Computational notebook: substitutions in a nanobody against a MarR family regulator from Emcibacter

The target was a MarR family transcriptional regulator from the bacterium Emcibacter, possibly only one domain of it. MarR proteins are typically DNA-binding repressors.

Target sequence: MKDPDNNRQKRGGRVTGRREPMIKKNKKTAIGDITPQEARAMVLVQNVLALRHRLYRMASEAAPDHNLKSSELALIVSLGRNGTQSMSDLAKACFFSPPNATYIVSSLEKKGLVKRERSDKSSRVVYVNLTPAGEAVFETAFPQIVAKFRTFFDKRLSLEQMDYLELLLGQLVSD

The binder was a nanobody, a single antibody domain that meets its target mainly through three loops, CDR1, CDR2 and CDR3. Residues were numbered sequentially along each chain.

Starting nanobody sequence: EVQLVESGGGVVQPGGSLRLSCVASRILVSKVAMAWYRQTPGNQRDWLATINSKGYLNYADSVKGRFTVSRDNAKNTVYLQMNSLRPEDTALYYCRDRGFGYWGQGTLVTVSS

This is the structural model for those sequences.
């Protein structure tokens, strides 16, 4: 079963090249019109989503080497990086819906790569851990993924640009 | 940049105990998952134990019940208490930051009579 969230993001790639601005630009405040600031926000959103998709696909290239689907590898990487997580935290970290996260965890458990711990001490929280086999997958796949990301950024951005991008993204994702 | 410095290795007899320390700089051990590994010559590093930012612990079956991971946030240090040591525990021991992937240089543990 494929990860349906990835299929939902089949929007086109980022816009390349710039269109010349109109000779006159007026700030619009009328109902029904998009202001230049609103238009820029939509371009930024589009580009962030396209980048997220591209990075996800790059990381996913390691999945077939381990007989895993892309979503399964993502879950293993999250558990490897963060250690034990509740089902809800794991779903949030991987951007999966709760039912999809449960399905993927069940699949990985059948493969012997993760283990669920359900506290029957009146707790409804389910925790997920990597098994030793899951740890071995993480240890092989994670360096491959990191190397792909390093190469991707190194080819496209200078060190100064990466520093600035890191700062800006940090501002946007924090409260 | 992040630095991880292990210490506490040495020579010990079978059945003995050692406590390893991993002092971190430029990261907070309370904010990331930290793990211990070991490596024998010619082999890959084996995962032994993890303590995550919320304090949850996970151990490899080979060391469960004998090894304990703990952390002292004030000293920014992670520990590996090793009890009931066996000759097959002889290895180079590493700590690792799982969030960013930094490794220490390792500390040698030798278990022999």
């Amino acid at each position: 079963m494929k990860d349906p969230d990835n299929n939902r993001q089949k929007r086109g790639g980022r816009v390349t090249g710039r269109r010349e601005p109109m000779i006159k630009k007026n700030k619009k405040t009328a109902i029904g019109d998009i202001t230049p600031q609103e238009a820029r926000a939509m371009v930024l959103v589009q580009n962030v989503l396209a980048l997220r998709h591209r990075l996800y696909r790059m990381a996913s290239e390691a999945a077939p080497d381990h007989n895993l689907k892309s979503s399964e590898l993502a879950l293993i990487v999250s558990l490897g990086r963060n250690g034990t997580q509740s089902m809800s935290d794991l779903a949030k970290a991987c951007f999966f819906s709760p039912p999809n996260a449960t399905y993927i965890v069940s699949s990985l458990e059948k493969k012997g790569l993760v283990k669920r711990e359900r506290s029957d001490k009146s707790s409804r929280v389910v925790y997920v851990n990597l098994t030793p086999a899951g740890e071995a997958v993480f240890e092989t796949a994670f360096p491959q993924i990191v190397a792909k990301f390093r190469t991707f950024f190194d080819k496209r951005l200078s060190l100064e640009q990466m520093d600035y991008l890191e700062l800006l993204l940090g501002q946007l994702v924090s409260d | 940049e992040v630095q991880l410095v292990e210490s506490g290795g040495g020579v010990v007899q079978p059945g003995g105990s050692l406590r390893l320390s991993c002092v971190a700089s430029r990261i907070l051990v309370s904010k990331v998952a930290m793990a211990w590994y070991r490596q024998t010559p010619g082999n890959q590093r084996d995962w032994l134990a993890t303590i995550n930012s919320k304090g949850y612990l996970n151990y490899a079956d080979s060391v469960k019940g004998r090894f304990t991971v703990s952390r002292d946030n004030a000293k920014n240090t992670v520990y590996l208490q090793m009890n009931s040591l066996r000759p097959e525990d002889t290895a180079l021991y590493y700590c690792r930051d799982r969030g960013f992937g930094y490794w220490g240089q390792g500390t040698l543990v030798t278990v022999s009579s």

All structures and outcomes here were computed; nothing was measured, and whether any of these designs really binds is unknown.

The site combined helical residues of the target (G80, R81, N82, D89, E135, F138, E139), a loop at G83 and T84, and strand residues Y127 and L130. It offered acidic side chains, exposed backbone and some aromatic surface. In the starting model, the binder's R96 and R98 in CDR3 formed salt bridges with target E139 and E135. In CDR2, K54 paired with D89, N52 and N58 hydrogen-bonded to the backbone of T84 and L130, and Y56 packed on T84 and Y127. A33 in CDR1 sat against N82. Each variant below was compared with the parent sequence, meaning the best design up to that point.

The first variant carried A33N/F100I, in CDR1 and CDR3. The pair was predicted to be advantageous, and it became the parent sequence. A33 had only packed on target N82; N33 packed on R81 and N82 and its side chain hydrogen-bonded to the backbone of G80. A likely reason is that asparagine brought a polar group that alanine lacks. F100 had made no steady contact, and I100 only grazed F142, so its share was unclear. N58, unchanged, gained a hydrogen bond to N129.

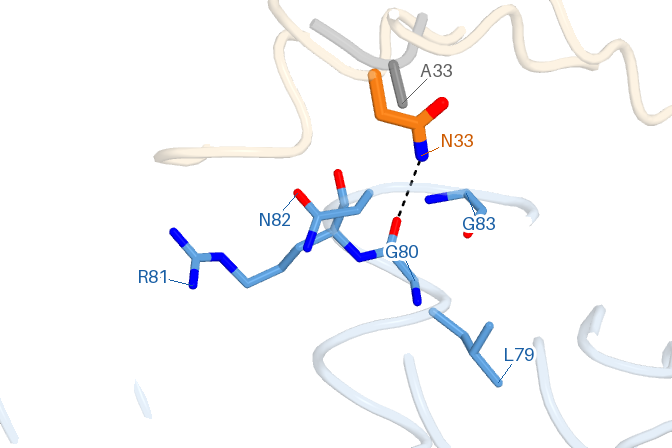
A33N on the binder, with the old side chain in gray, the new one in orange, and target residues L79, G80, R81, N82 and G83 in blue. Dashes in these pictures mark polar contacts in a single prediction; some don't hold up in repeat predictions, and the text doesn't count them.

Next came N52F/R96F, placing phenylalanine in both CDR2 and CDR3. The predicted effect was strongly negative, and the parent sequence was kept. N52 had hydrogen-bonded to the backbone of target N82 and T84, while R96 had held a salt bridge with E139 and packed on F142. The model gave no reliable placement for the variant, so its new contacts could not be read. Phenylalanine can supply neither the side-chain hydrogen bonds nor the charge, which may explain the loss, though the two substitutions were not separated.

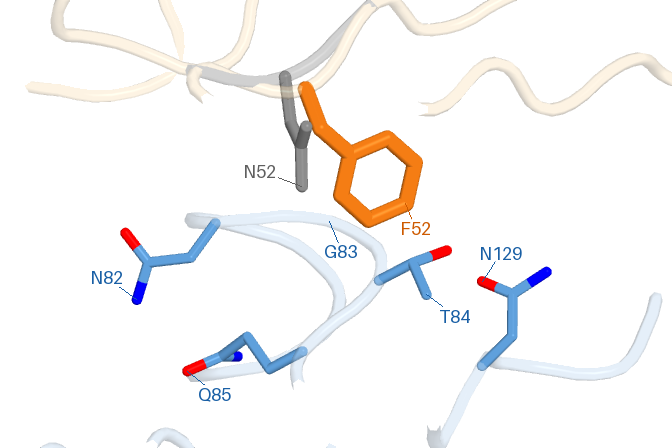
N52F laid onto the parent sequence's pose, with target residues N82, G83, T84, Q85 and N129.

N33K/R96T then changed CDR1 and CDR3 together. It was computed to be highly unfavorable and was not carried forward. The parent's N33 had bonded to the backbone of G80 and packed on R81 and N82; R96 had paired with E139. Neither new residue could be placed with confidence. Threonine has no charge to offer E139, and lysine brought a positive charge close to the target's own R81. Either could have contributed.

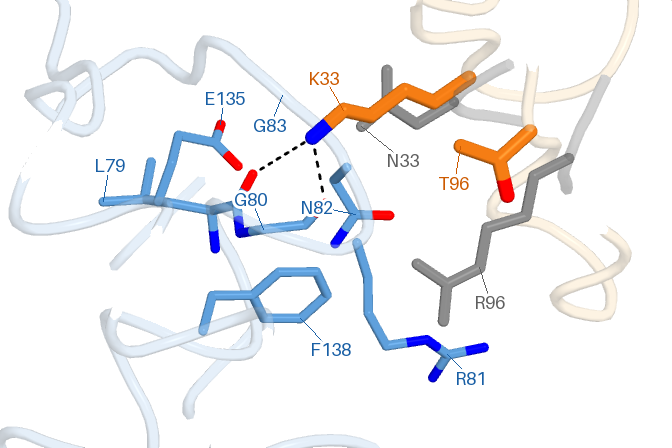
N33K and R96T on the binder, near target residues L79, G80, R81, N82, G83, E135 and F138.

The variant Y56P/I100L altered CDR2 and the tip of CDR3. The calculation disfavored it by a wide margin, so the parent sequence stood. Y56 had packed on T84 and Y127 and hydrogen-bonded to Y127, whereas I100 had only brushed F142. No dependable pose emerged. Proline lacks an aromatic ring, so the loss of that packing surface was a plausible cause, but the pair left the share of I100L open.

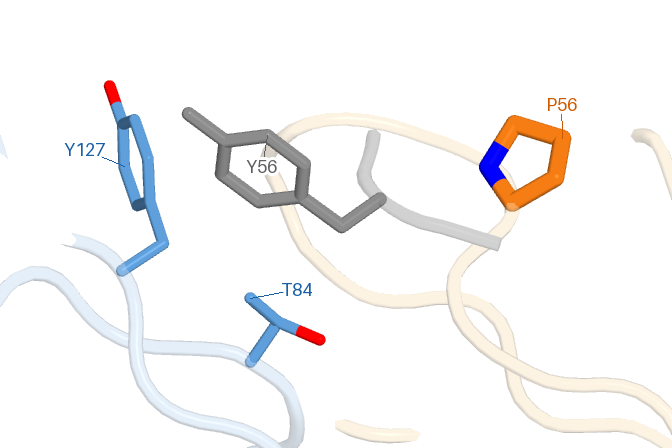
Y56P laid onto the parent sequence's pose, with target residues T84 and Y127.

Y56F/N58K tested two CDR2 positions at once. The modelled interface improved, and this variant became the new parent sequence. F56 kept the packing on T84 and Y127 but gave up the hydrogen bond to Y127. N58 had bonded to T84 and N129; K58 instead bonded to the backbone of L130 and formed a salt bridge with E135. The added positive charge facing an acidic residue may have outweighed what was lost, which included W47 packing on E135 and R98 packing on R81.

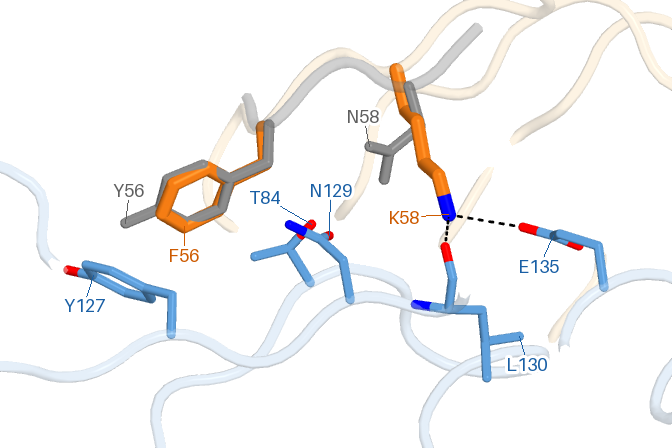
Y56F and N58K on the binder, with target residues T84, Y127, N129, L130 and E135.

With N33D/G101D, two acidic residues entered CDR1 and CDR3. This was predicted to be severely damaging, and the parent sequence was unchanged. N33 had been bonded to the backbone of G80 and packed on R81 and N82, while G101 had made only a slight contact with F142. The model did not settle on a trustworthy position for either aspartate. Added negative charge may have suited a site rich in acidic residues poorly, although D33 would also have lain near R81, so the contacts did not settle the matter.

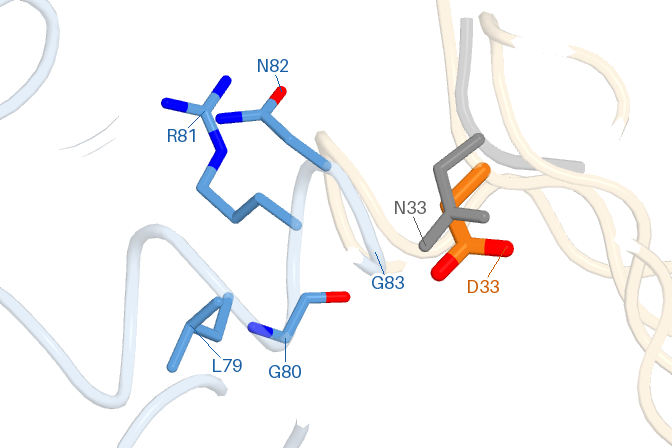
N33D on the binder, with target residues L79, G80, R81, N82 and G83.

F56L/I100N came next, in CDR2 and CDR3. It was computed to be unfavorable, a plain rather than a large loss, and was set aside. L56 still packed on T84 and Y127, as F56 had. N100 exchanged a faint contact with F142 for an equally faint one with R81. Leucine is not aromatic, which may have made its packing against Y127 less favorable, but the listed contacts alone did not account for the result.

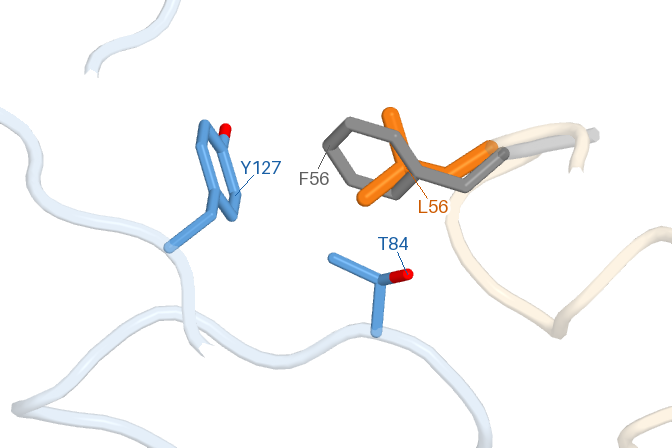
F56L on the binder, with target residues T84 and Y127.

F56G/K58R returned to the same stretch of CDR2. The predicted effect was negative and large, and the parent sequence stayed in place. F56 had packed on T84 and Y127; K58 had bonded to the backbone of L130 and paired with E135. The variant's pose was too uncertain to show what replaced them. Because arginine keeps the positive charge, the missing side chain at G56 was the more obvious deficit, but this remained an inference.

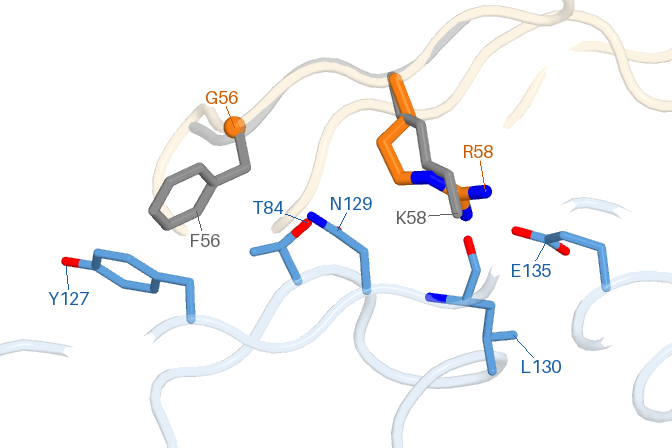
F56G and K58R laid onto the parent sequence's pose, with target residues T84, Y127, N129, L130 and E135.

N33Y/R98Y put tyrosines into CDR1 and CDR3. The calculation heavily disfavored the variant, which was dropped. N33 had made its bond to the backbone of G80 and packed on R81 and N82. R98 had bonded to that same backbone, packed on G80 and F138, and formed a salt bridge with E135. The new side chains had no confident placement. Tyrosine cannot replace arginine's charge opposite E135, and it is much bulkier than asparagine; both differences may have mattered.

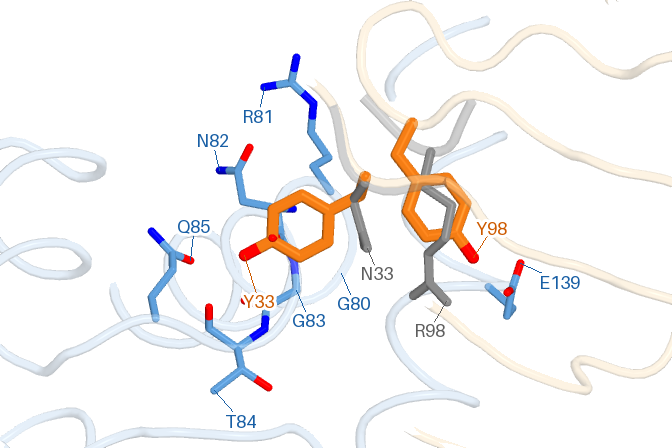
N33Y and R98Y laid onto the parent sequence's pose, with target residues G80, R81, N82, G83, T84, Q85 and E139.

V32N/G99S followed, in CDR1 and CDR3. It was predicted to be advantageous and was carried forward as the parent sequence. Position 32 made no steady contact before or after. The backbone of residue 99 kept its hydrogen bond to R81, and the S99 side chain added one to the backbone of R81, a bond glycine has no side chain to make. R98 also gained a salt bridge with E139. Against this, K58 lost its bond to L130 and its salt bridge with E135, and Y37 no longer packed on E139.

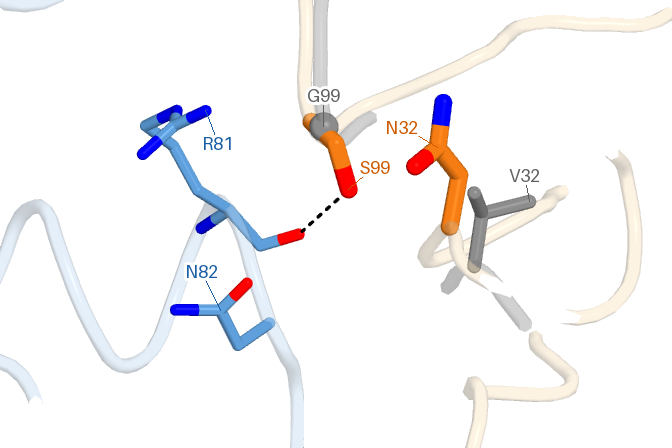
V32N and G99S on the binder, with target residues R81 and N82.

The variant N33E/K58T changed CDR1 and CDR2. It was computed to be highly unfavorable, leaving the parent sequence as it was. E33 packed on N82 and bonded to the backbone of G83, but the bond to G80 and the packing on R81 disappeared. K58, by now only in light contact with T84, N129, L130 and E135, gave way to a threonine with no steady contact. Glutamate's extra length may have moved its polar group past G80, and its negative charge was a further change.

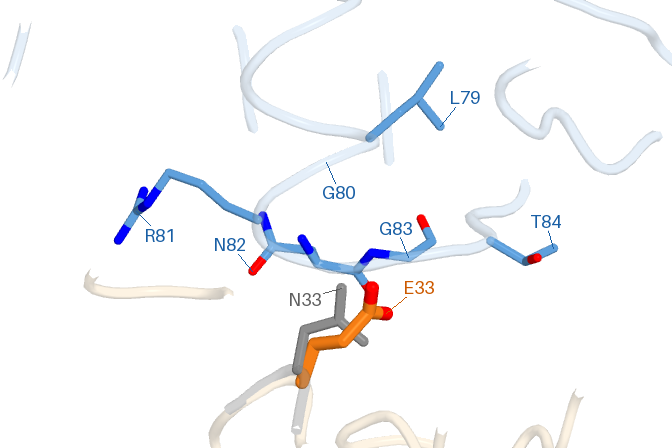
N33E on the binder, with target residues L79, G80, R81, N82, G83 and T84.

R96Y/I100V altered two CDR3 positions. The modelled interface deteriorated, plainly but not drastically, and the parent sequence was retained. R96 had formed a salt bridge with E139; Y96 only grazed F142. V100 kept the light contacts of I100 with F142 and V146. R98 also lost its salt bridge with E139. The loss of positive charge opposite E139 was the likeliest reason.

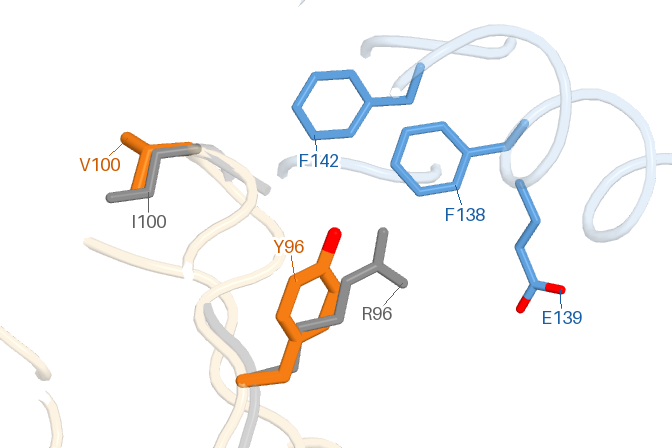
R96Y and I100V on the binder, with target residues F138, E139 and F142.

N33Q/K58Y was tried in CDR1 and CDR2. The predicted effect was strongly negative, and nothing was carried forward. Q33 nevertheless kept the bond to the backbone of G80 and the packing on R81 and N82, and added a bond to the backbone of G83. Y58 packed on and hydrogen-bonded to T84. Elsewhere, N52 lost its bond to the backbone of N82 and F56 its packing on T84. These losses seemed too modest to explain so large a penalty.

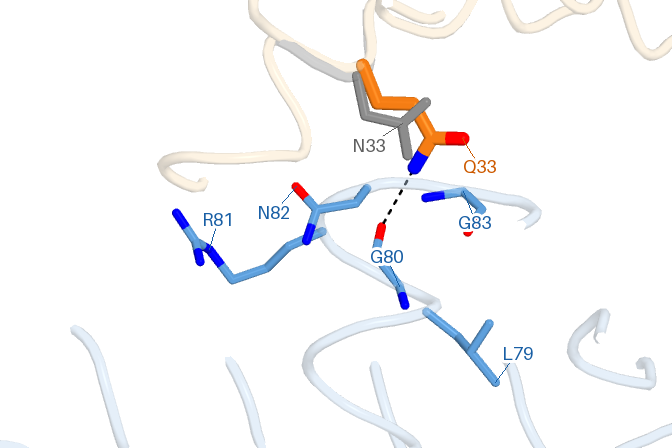
N33Q on the binder, with target residues L79, G80, R81, N82 and G83.

N52S/F56S introduced two serines into CDR2. It was predicted to be severely damaging, so the parent sequence held. N52 had bonded to the backbone of N82 and T84, and F56 had packed on T84 and Y127. The variant had no reliable pose. Serine is small and not aromatic, so it could not reproduce the packing of F56; whether S52 did harm as well could not be told.

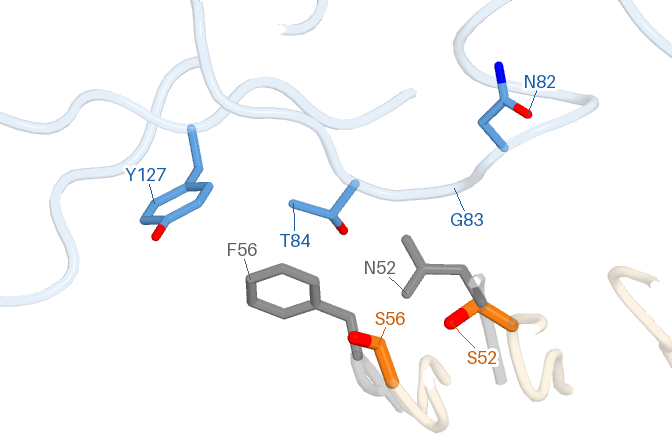
N52S and F56S on the binder, with target residues N82, G83, T84 and Y127.

F56R/I100F again joined CDR2 and CDR3. The calculation disfavored it strongly, and the parent sequence was kept. R56 still packed on T84 and Y127 and even hydrogen-bonded to Y127, while F100 lightly touched R81 and F142. K58 regained its bond to the backbone of L130 and R98 packed on G80, but R98 lost its salt bridge with E139. The contacts did not fully explain the size of the drop; exchanging an aromatic ring for a charged chain may have been part of it.

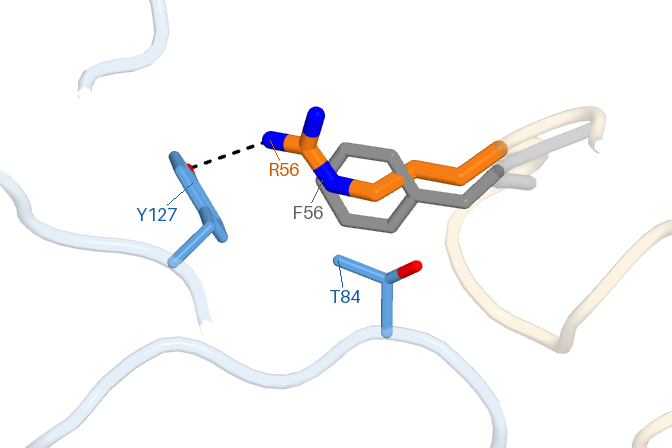
F56R on the binder, with target residues T84 and Y127.

The best design overall was therefore the V32N/G99S variant, which also carried A33N, F100I, Y56F and N58K. It was predicted to be far better than the starting nanobody.

Final nanobody sequence: EVQLVESGGGVVQPGGSLRLSCVASRILVSKNNMAWYRQTPGNQRDWLATINSKGFLKYADSVKGRFTVSRDNAKNTVYLQMNSLRPEDTALYYCRDRSIGYWGQGTLVTVSS

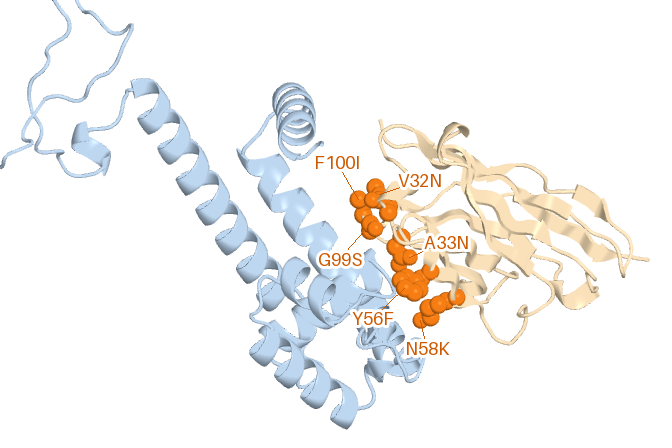
The whole final complex, with the target in pale blue, the binder in pale orange, and the side chains that differ from the start as orange spheres.

In that final model, CDR3 supplied charge: R96 paired with E139, and R98 with both E135 and E139. K54 paired with D89, and R26 with E166. Every substitution was tested alongside another, so the lessons by position are tentative. The predictions favored arginine at 96 and 98, since each variant that removed either one lost ground. They favored asparagine at 33, where K, D, Y, E and Q all appeared in disfavored pairs; Q33 showed that keeping the bond to G80 was not enough. N52 was best left to bond with the backbone of N82 and T84. Position 56 appeared to want an aromatic side chain against T84 and Y127, as P, L, G, S and R all fell in losing pairs. S99 suited the backbone of R81. Lysine at 58 arrived in a favorable pair, but its salt bridge did not last, so its value was less certain. Position 100 touched the target only lightly, and isoleucine there was supported only in combination. For this target, the predictions favor positive charge facing the acidic helices, a compact polar residue near G80, and an aromatic residue over Y127. They advise against giving up those arginines or that aromatic ring.